Side-chain changes in a nanobody directed at a Rhododendron GDSL esterase/lipase

A protein surface that mixes nonpolar and charged side chains poses a double problem, because a binder has to shield the former from water without leaving the latter buried and unpaired. The site examined here was a largely helical surface of this kind on the GDSL esterase/lipase At5g45960-like protein of Rhododendron vialii. The binder was a nanobody (VHH) of 120 residues. All structures and all changes in binding were predicted computationally, and none was confirmed by measurement.

Target sequence: MVRTPKEGLWVQGARKFAVNGLPPLGCIPIGITKLPPNPENTKPVKNSKCKCLEYVNDISQEFNSLLQEKLQDLESILSETKIAYIDFEESLLDAIQNPNSYGFNEVNKGCCGTGLTEIGINRTGTTPICVDASKYVFWDAAHPTEKTNEIIFTSNLPAIDDLIGN

Starting nanobody sequence: QVQLQESGGGLVQAGGSLRLSCAASGSISSLSIMGWYRQAPGKQRELVAAIALHEVTIYANSVKGRFTISRDNAANTVYLQMNSLKPEDTAVYYCNVYDFGFFFPVSEYWGQGTQVTVSS

Folding the sequences together gives this model.
Amino acid sequence: MVRTPKEGLWVQGARKFAVNGLPPLGCIPIGITKLPPNPENTKPVKNSKCKCLEYVNDISQEFNSLLQEKLQDLESILSETKIAYIDFEESLLDAIQNPNSYGFNEVNKGCCGTGLTEIGINRTGTTPICVDASKYVFWDAAHPTEKTNEIIFTSNLPAIDDLIGN
Amino acid sequence: QVQLQESGGGLVQAGGSLRLSCAASGSISSLSIMGWYRQAPGKQRELVAAIALHEVTIYANSVKGRFTISRDNAANTVYLQMNSLKPEDTAVYYCNVYDFGFFFPVSEYWGQGTQVTVSS
């Protein structure tokens, strides 16, 4: 099907949505800080403070698989709706595993406070903030920085293009 | 809301260079991605390069090392420097903005396209 380009403004009648998947929850600083490193053992495991808790990542992976299936079902039912799935799991893992490729030098804690437990809106009265948030994957213990969000959305452009391609 | 004005296309011999520019008028949010797409005759439109506010970039493999995307955030203008051009780069090049403001719905804007022709 041939599609005509629009001159700087596009509204087609189909509603277009981007739905974020869960990040790899085992890599989120508060998850690593608060959850046991081994689900079978409540005792701390020495040197088990790896960056990510894989058993927790398995949970978010299963959720994301089910989410994608349900989004496909929903799109097939809603004939005027297109839904792009934004893969936070793969994109965030790449940023954590290859930080120099993105100019990051802190992937294990957030910019705000200690970066290990702080969650929520930015209260800057007495809470320390890092010097340059663009060097951090995480803003706080759970939320990505603005730069990290840009990385995630740019890496998902093929899914977004599929959304607008029809 | 947003209008895109493209310029810089034309005819060039293989090995040459061109610089495309695209100025966006209107309001663009801080979570926006500006980019260049191209469509050759008989082919689907494909991403060439895109850039976000903090200069996070993505390039098609076929243009890496030859093309450079840049962005002037104060002017809401995106540029594509195309070096070492090949005949297979011949296409209509479209400027694009995706604006992800609050996550529903996604706003998209496209320019009219500018022809780039690379002769052998």

Residues were numbered sequentially along each chain, with no antibody numbering scheme. Each variant was made from, and compared with, the best design up to that point, called the reference. The first reference was the starting design, which could not be placed on the target with confidence.

Variant 1. After V56A, in the binder's CDR2 loop, the modelled interface was plausibly less stable. Alanine removed two methyl groups and the branching of valine, leaving less nonpolar surface. Neither design had a reliable placement, however, so the loss could not be traced to a contact. Val56 was retained.

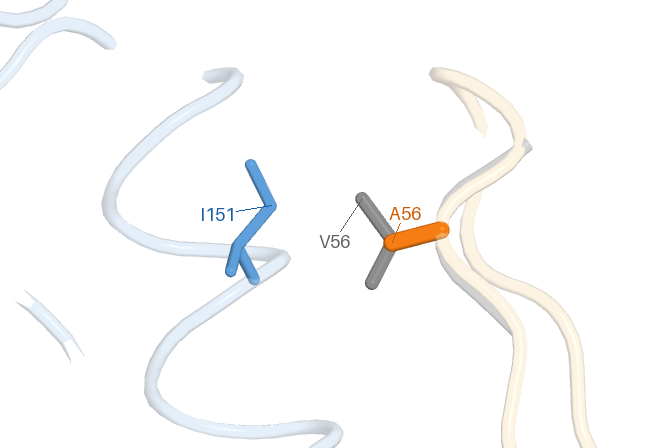
V56A near target Ile151, with the old binder laid onto the new pose; in the close-ups the old side chain is gray, the new one orange and target residues blue. Here and below, any dashes link polar atoms that lie close in one sampled model; the discussion ignores those that don't recur across predictions.

Variant 2. The predicted binding outcome for V56I, with the reference as the point of comparison, was a loss. Isoleucine kept the branching at this CDR2 position and added one carbon. The binding geometry remained uncertain, although losses with both a smaller and a larger side chain suggested a narrow size preference. The change was dropped.

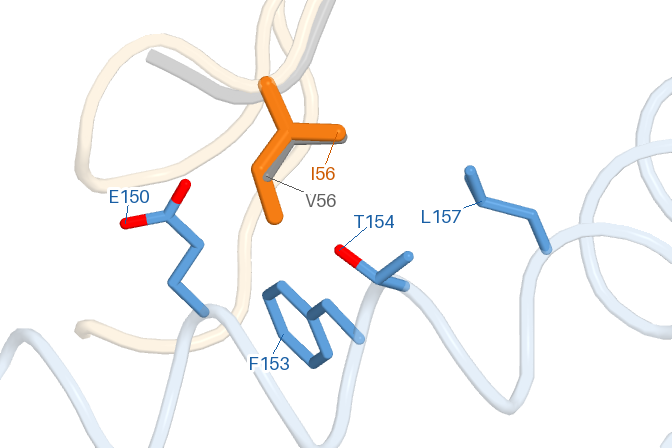
V56I with target Glu150, Phe153, Thr154 and Leu157, the old binder superposed on the new pose.

Variant 3. Owing to E108W, in CDR3, the complex was predicted to weaken. A flexible acidic side chain gave way to a bulky aromatic one. With no dependable pose before or after, the effect of removing the charge could not be separated from that of adding bulk. The binder kept Glu108.

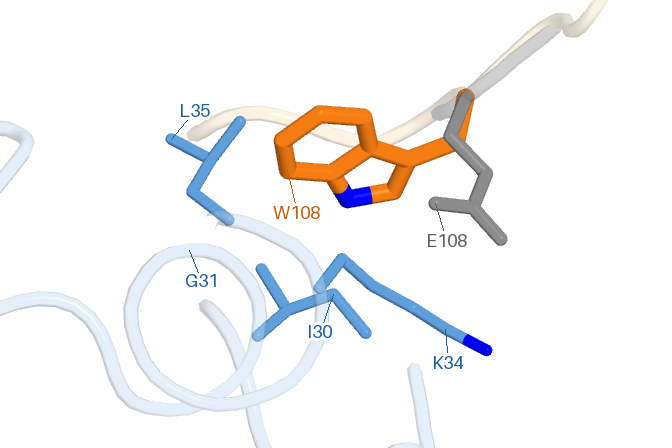
E108W with target Ile30, Gly31, Lys34 and Leu35, the old binder superposed on the new pose.

Variant 4. Introduced into the reference, F103V produced essentially no net change in predicted binding. This CDR3 position lost its aromatic ring but stayed nonpolar. The nanobody still lacked a settled position on the target, and the change was not carried forward.

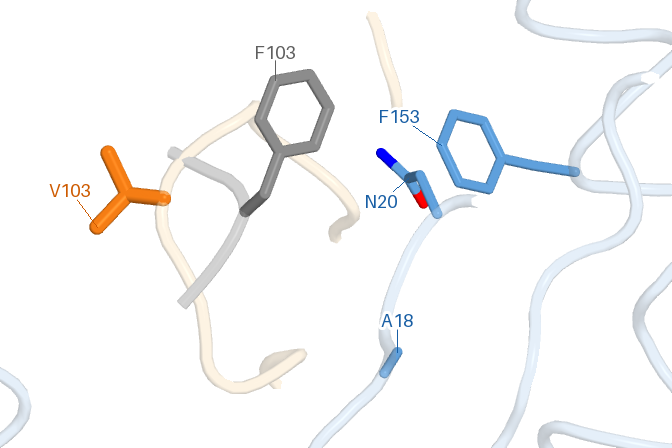
F103V with target Ala18, Asn20 and Phe153.

Variant 5. The modelled interface after A52N, in CDR2, was plausibly less stable. Asparagine put a polar amide, which needs both room and hydrogen-bonding partners, in place of a methyl group. Neither model was certain enough to show whether those needs were met. Ala52 stayed.

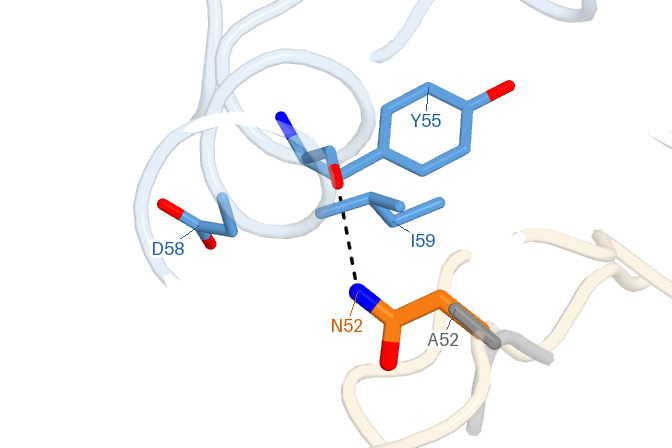
A52N with target Tyr55, Asp58 and Ile59, the old binder superposed on the new pose.

Variant 6. For Y98W, at the start of CDR3, the computed outcome against the reference was a loss. Tryptophan enlarged the ring system and removed the tyrosine hydroxyl. No trustworthy contacts were available to explain the result, and the change was discarded.

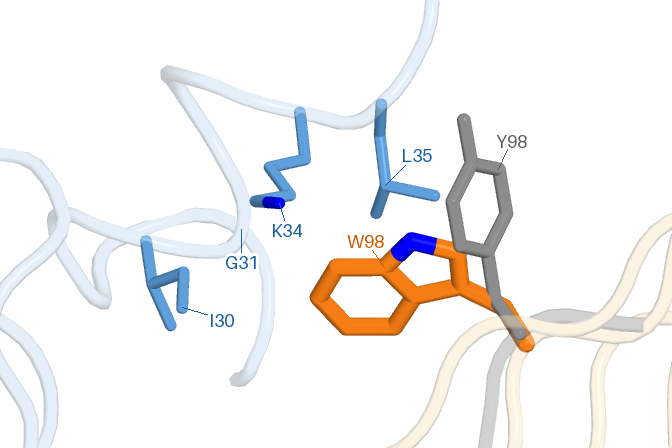
Y98W with target Ile30, Gly31, Lys34 and Leu35, the old binder superposed on the new pose.

Variant 7. With F103I, in CDR3, the complex was expected to weaken. Isoleucine is branched and nonpolar, like the valine that had been tolerated here. The poses were too uncertain to explain why the two differed, and the binder retained Phe103.

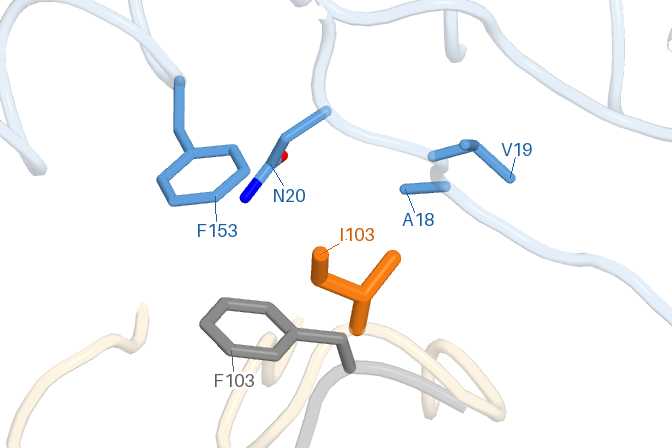
F103I with target Ala18, Val19, Asn20 and Phe153.

Variant 8. Introduced into the reference, V56Q produced a loss in predicted binding. Glutamine is longer and more polar than valine, and again no reliable pose emerged. Taken with the alanine and isoleucine results, this suggested that a compact, branched side chain suited this CDR2 position. Val56 remained.

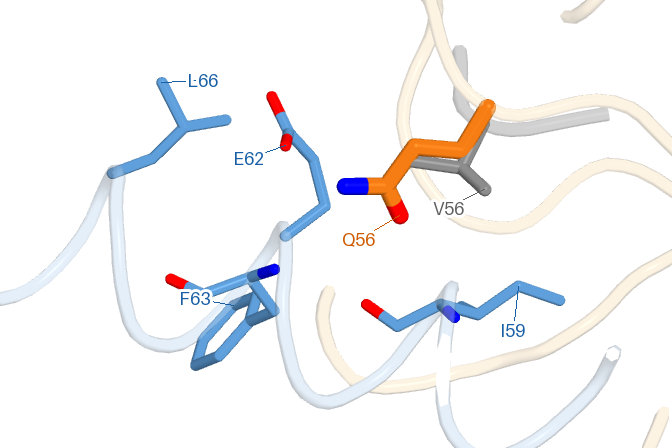
V56Q with target Ile59, Glu62, Phe63 and Leu66, the old binder superposed on the new pose.

Variant 9. After H54P, in CDR2, the predicted interface was plausibly less stable. Proline removed the hydrogen-bonding imidazole ring and the backbone NH, and it also restricts the shapes a loop can adopt. Any of these might have mattered, but the unresolved binding mode left the cause open. His54 was kept.

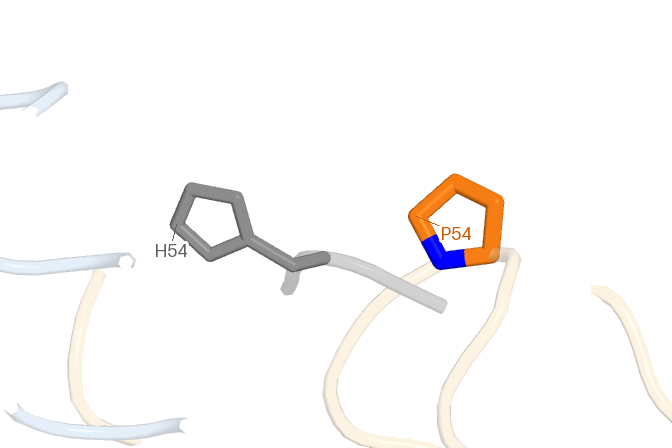
H54P with the old binder superposed on the new pose and no target residue close enough to be drawn.

Variant 10. The predicted binding outcome for E108D, relative to the reference, was a gain. The nanobody now took a defined position on the target, with Asp108 of CDR3 resting against target Ile164. Aspartate preserved the negative charge on a side chain one methylene shorter. Since the much larger tryptophan had been unfavorable, a compact residue may have let this end of the loop sit more easily beside the target helix. The variant became the reference.

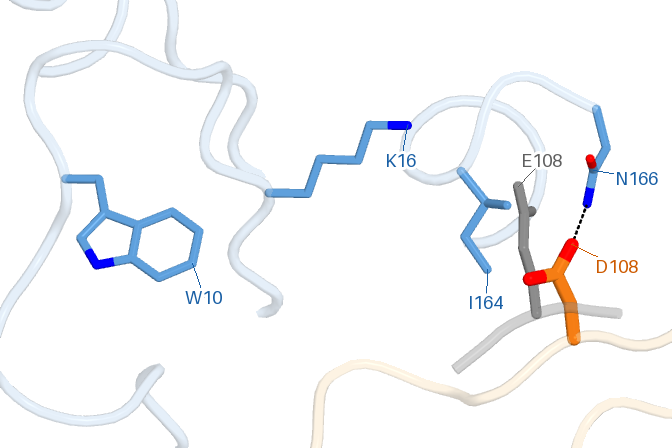
E108D with target Trp10, Lys16, Ile164 and Asn166.

Variant 11. Owing to A52N, now made in the design carrying Asp108, the complex was predicted to weaken greatly. Binder Ala52 had lain against target Glu150, whereas the asparagine variant could no longer be placed reliably. CDR2 probably approached the target too closely here to accommodate an amide, a reading consistent with the loss from the same change in the starting design. Ala52 was retained.

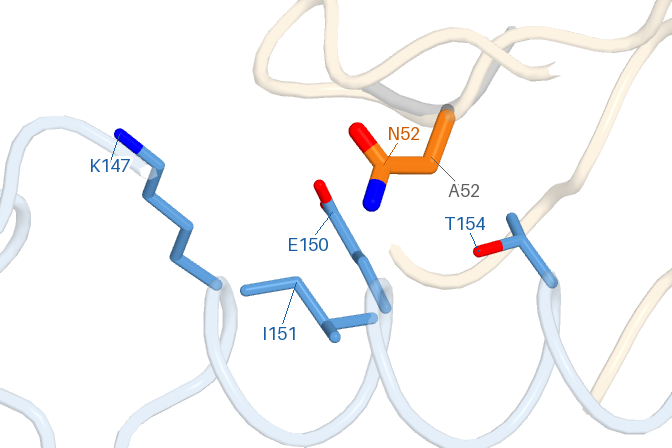
A52N with target Lys147, Glu150, Ile151 and Thr154, the variant superposed on the earlier design's pose.

Variant 12. Introduced into the reference, L53R produced a gain in predicted binding. This CDR2 residue formed a backbone hydrogen bond to target Glu150 both as leucine and as arginine, so the direct contacts did not explain the gain. No salt bridge appeared. Arginine may have offered longer-range attraction to nearby acidic residues, or may simply have tolerated exposure to water better than leucine. The change was carried forward with E108D.

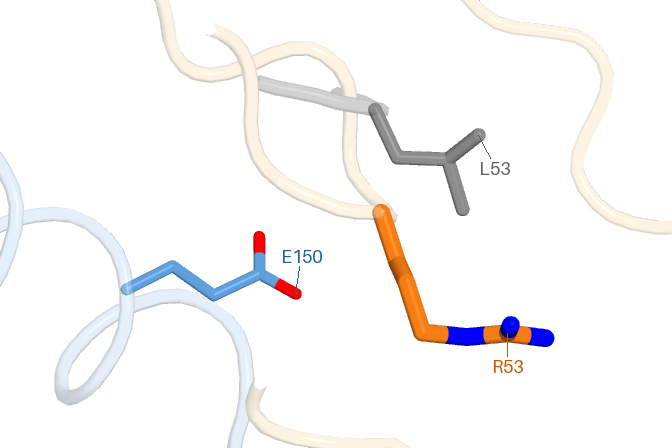
L53R with target Glu150.

Variant 13. The modelled interface after I58K, in CDR2, was plausibly more stable. Isoleucine had only grazed target Thr154 and Leu157, whereas lysine packed against both. The benefit probably came from reach, since the flexible methylene chain of lysine can lie along a nonpolar surface while its charged tip stays in water. Lys58 joined Arg53 and Asp108 in the reference.

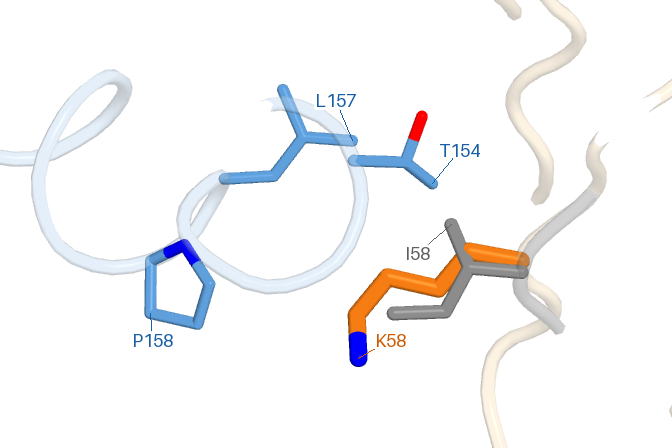
I58K with target Thr154, Leu157 and Pro158.

Variant 14. For F104D, in CDR3, the computed outcome against the reference was a wash. The pose shifted, but neither phenylalanine nor aspartate held a persistent contact with the target. That probably explained why so drastic an exchange, from an aromatic ring to a small acid, mattered so little. The binder kept Phe104.

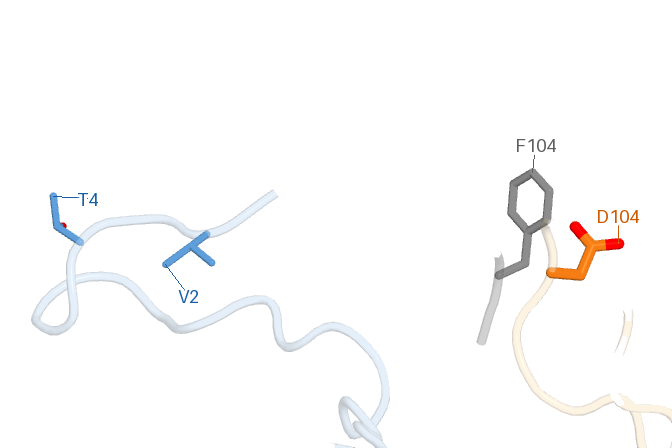
F104D with target Val2 and Thr4.

Variant 15. As a result of H54K, in CDR2, the complex was predicted to weaken sharply. Like histidine, lysine packed against target Glu146, Lys147 and Glu150 and made a backbone hydrogen bond to Glu150. It did not reproduce the side-chain hydrogen bond from His54 to Glu150. The disturbance extended to CDR1, where binder Ser30 lost its hydrogen bond to target Glu146 and binder Leu31 lost its packing against target Asn149. Together with the proline result, this suggested that the shape and hydrogen-bonding geometry of the imidazole mattered, and that a positive charge was no substitute even beside two glutamates. His54 stayed.

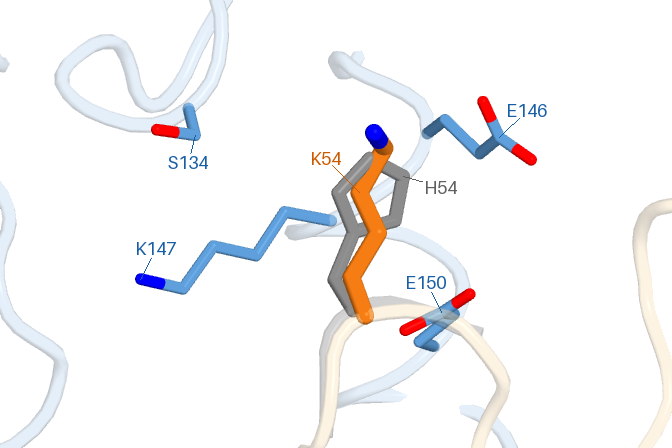
H54K with target Ser134, Glu146, Lys147 and Glu150.

Variant 16. Introduced into the reference, F104Y produced no appreciable change in predicted binding. The pose moved again, but tyrosine, despite its added hydroxyl, found no lasting partner on the target, just as phenylalanine had found none. As with aspartate, this CDR3 position appeared permissive in this reference. The change was not adopted.

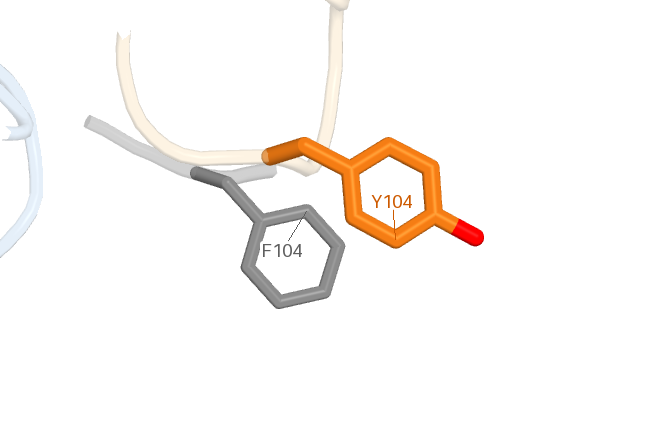
F104Y with the old binder superposed on the new pose and no target residue close enough to be drawn.

Variant 17. After Y98K, in CDR3, the modelled interface was plausibly more stable. Tyr98 had packed against target Leu157, Ile160 and Ile164 and formed a hydrogen bond to Asp161. Lysine gave up the Ile164 contact, kept the packing against Leu157 and Ile160, and formed a salt bridge with Asp161. A slender hydrocarbon chain ending in a positive charge seemed well matched to a nonpolar patch bordered by an acid, whereas the bulkier, neutral tryptophan had been unfavorable in the starting design. The pose also shifted and binder Phe104 came to lie against target Ala18, so the salt bridge may not have accounted for the whole gain. The change was kept.

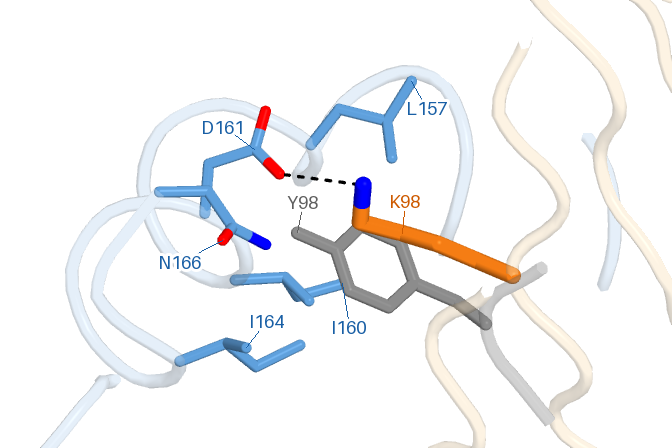
Y98K with target Leu157, Ile160, Asp161, Ile164 and Asn166.

The best design overall was variant 17, which combined L53R, I58K, Y98K and E108D. It was predicted to bind far better than the starting design, and its interface was modelled with confidence.

Final nanobody sequence: QVQLQESGGGLVQAGGSLRLSCAASGSISSLSIMGWYRQAPGKQRELVAAIARHEVTKYANSVKGRFTISRDNAANTVYLQMNSLKPEDTAVYYCNVKDFGFFFPVSDYWGQGTQVTVSS

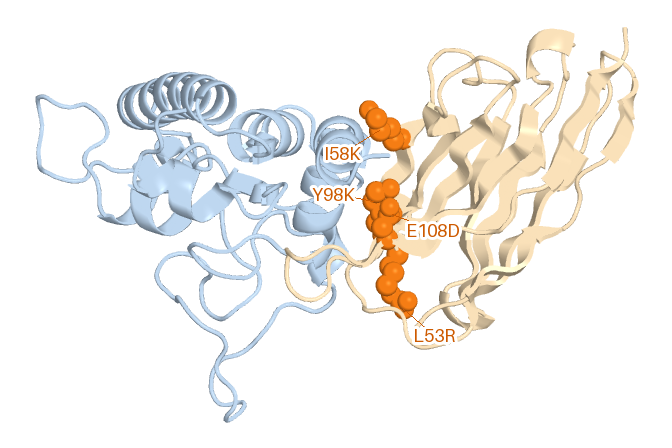
The whole final complex, with the target in pale blue, the binder in pale orange and the side chains that differ from the start as orange spheres.

The predictions favored a binder that followed the target's helical surface from Glu146 to Ile164 and matched its chemistry along the way. At the polar end, target Glu150 was the focus of CDR2. The preferred arrangement there was a small alanine at binder position 52, arginine at 53 with its backbone hydrogen bond, a hydrogen-bonding histidine at 54 and a compact valine at 56, which also touched target Lys147, Ile151 and Thr154. Binder Ser30 added a hydrogen bond to target Glu146.

In the middle of the site, the favored design supplied nonpolar cover. Binder Leu31, Ile33, Phe100 and Phe103 gathered around target Phe153, although only position 103 was varied. A long, flexible lysine was preferred at binder position 58, where it finally lay against target Thr154 and Pro158. At the far end, the predictions favored lysine at 98 to pair with target Asp161, which also accepted a hydrogen bond from binder Tyr37 in the framework. They favored a short aspartate at 108, which in the final model touched target Ile164 and formed a hydrogen bond to Asn166.

The predictions argued most strongly against asparagine at binder position 52 and lysine at 54. On the less certain evidence of the starting design, they also disfavored proline at 54, alanine, isoleucine or glutamine at 56, isoleucine at 103 and tryptophan at 98 or 108. Position 104 tolerated changes while it had no steady partner, but that freedom may not extend to the final pose, in which its phenylalanine rested against target Ala18 and Ile86.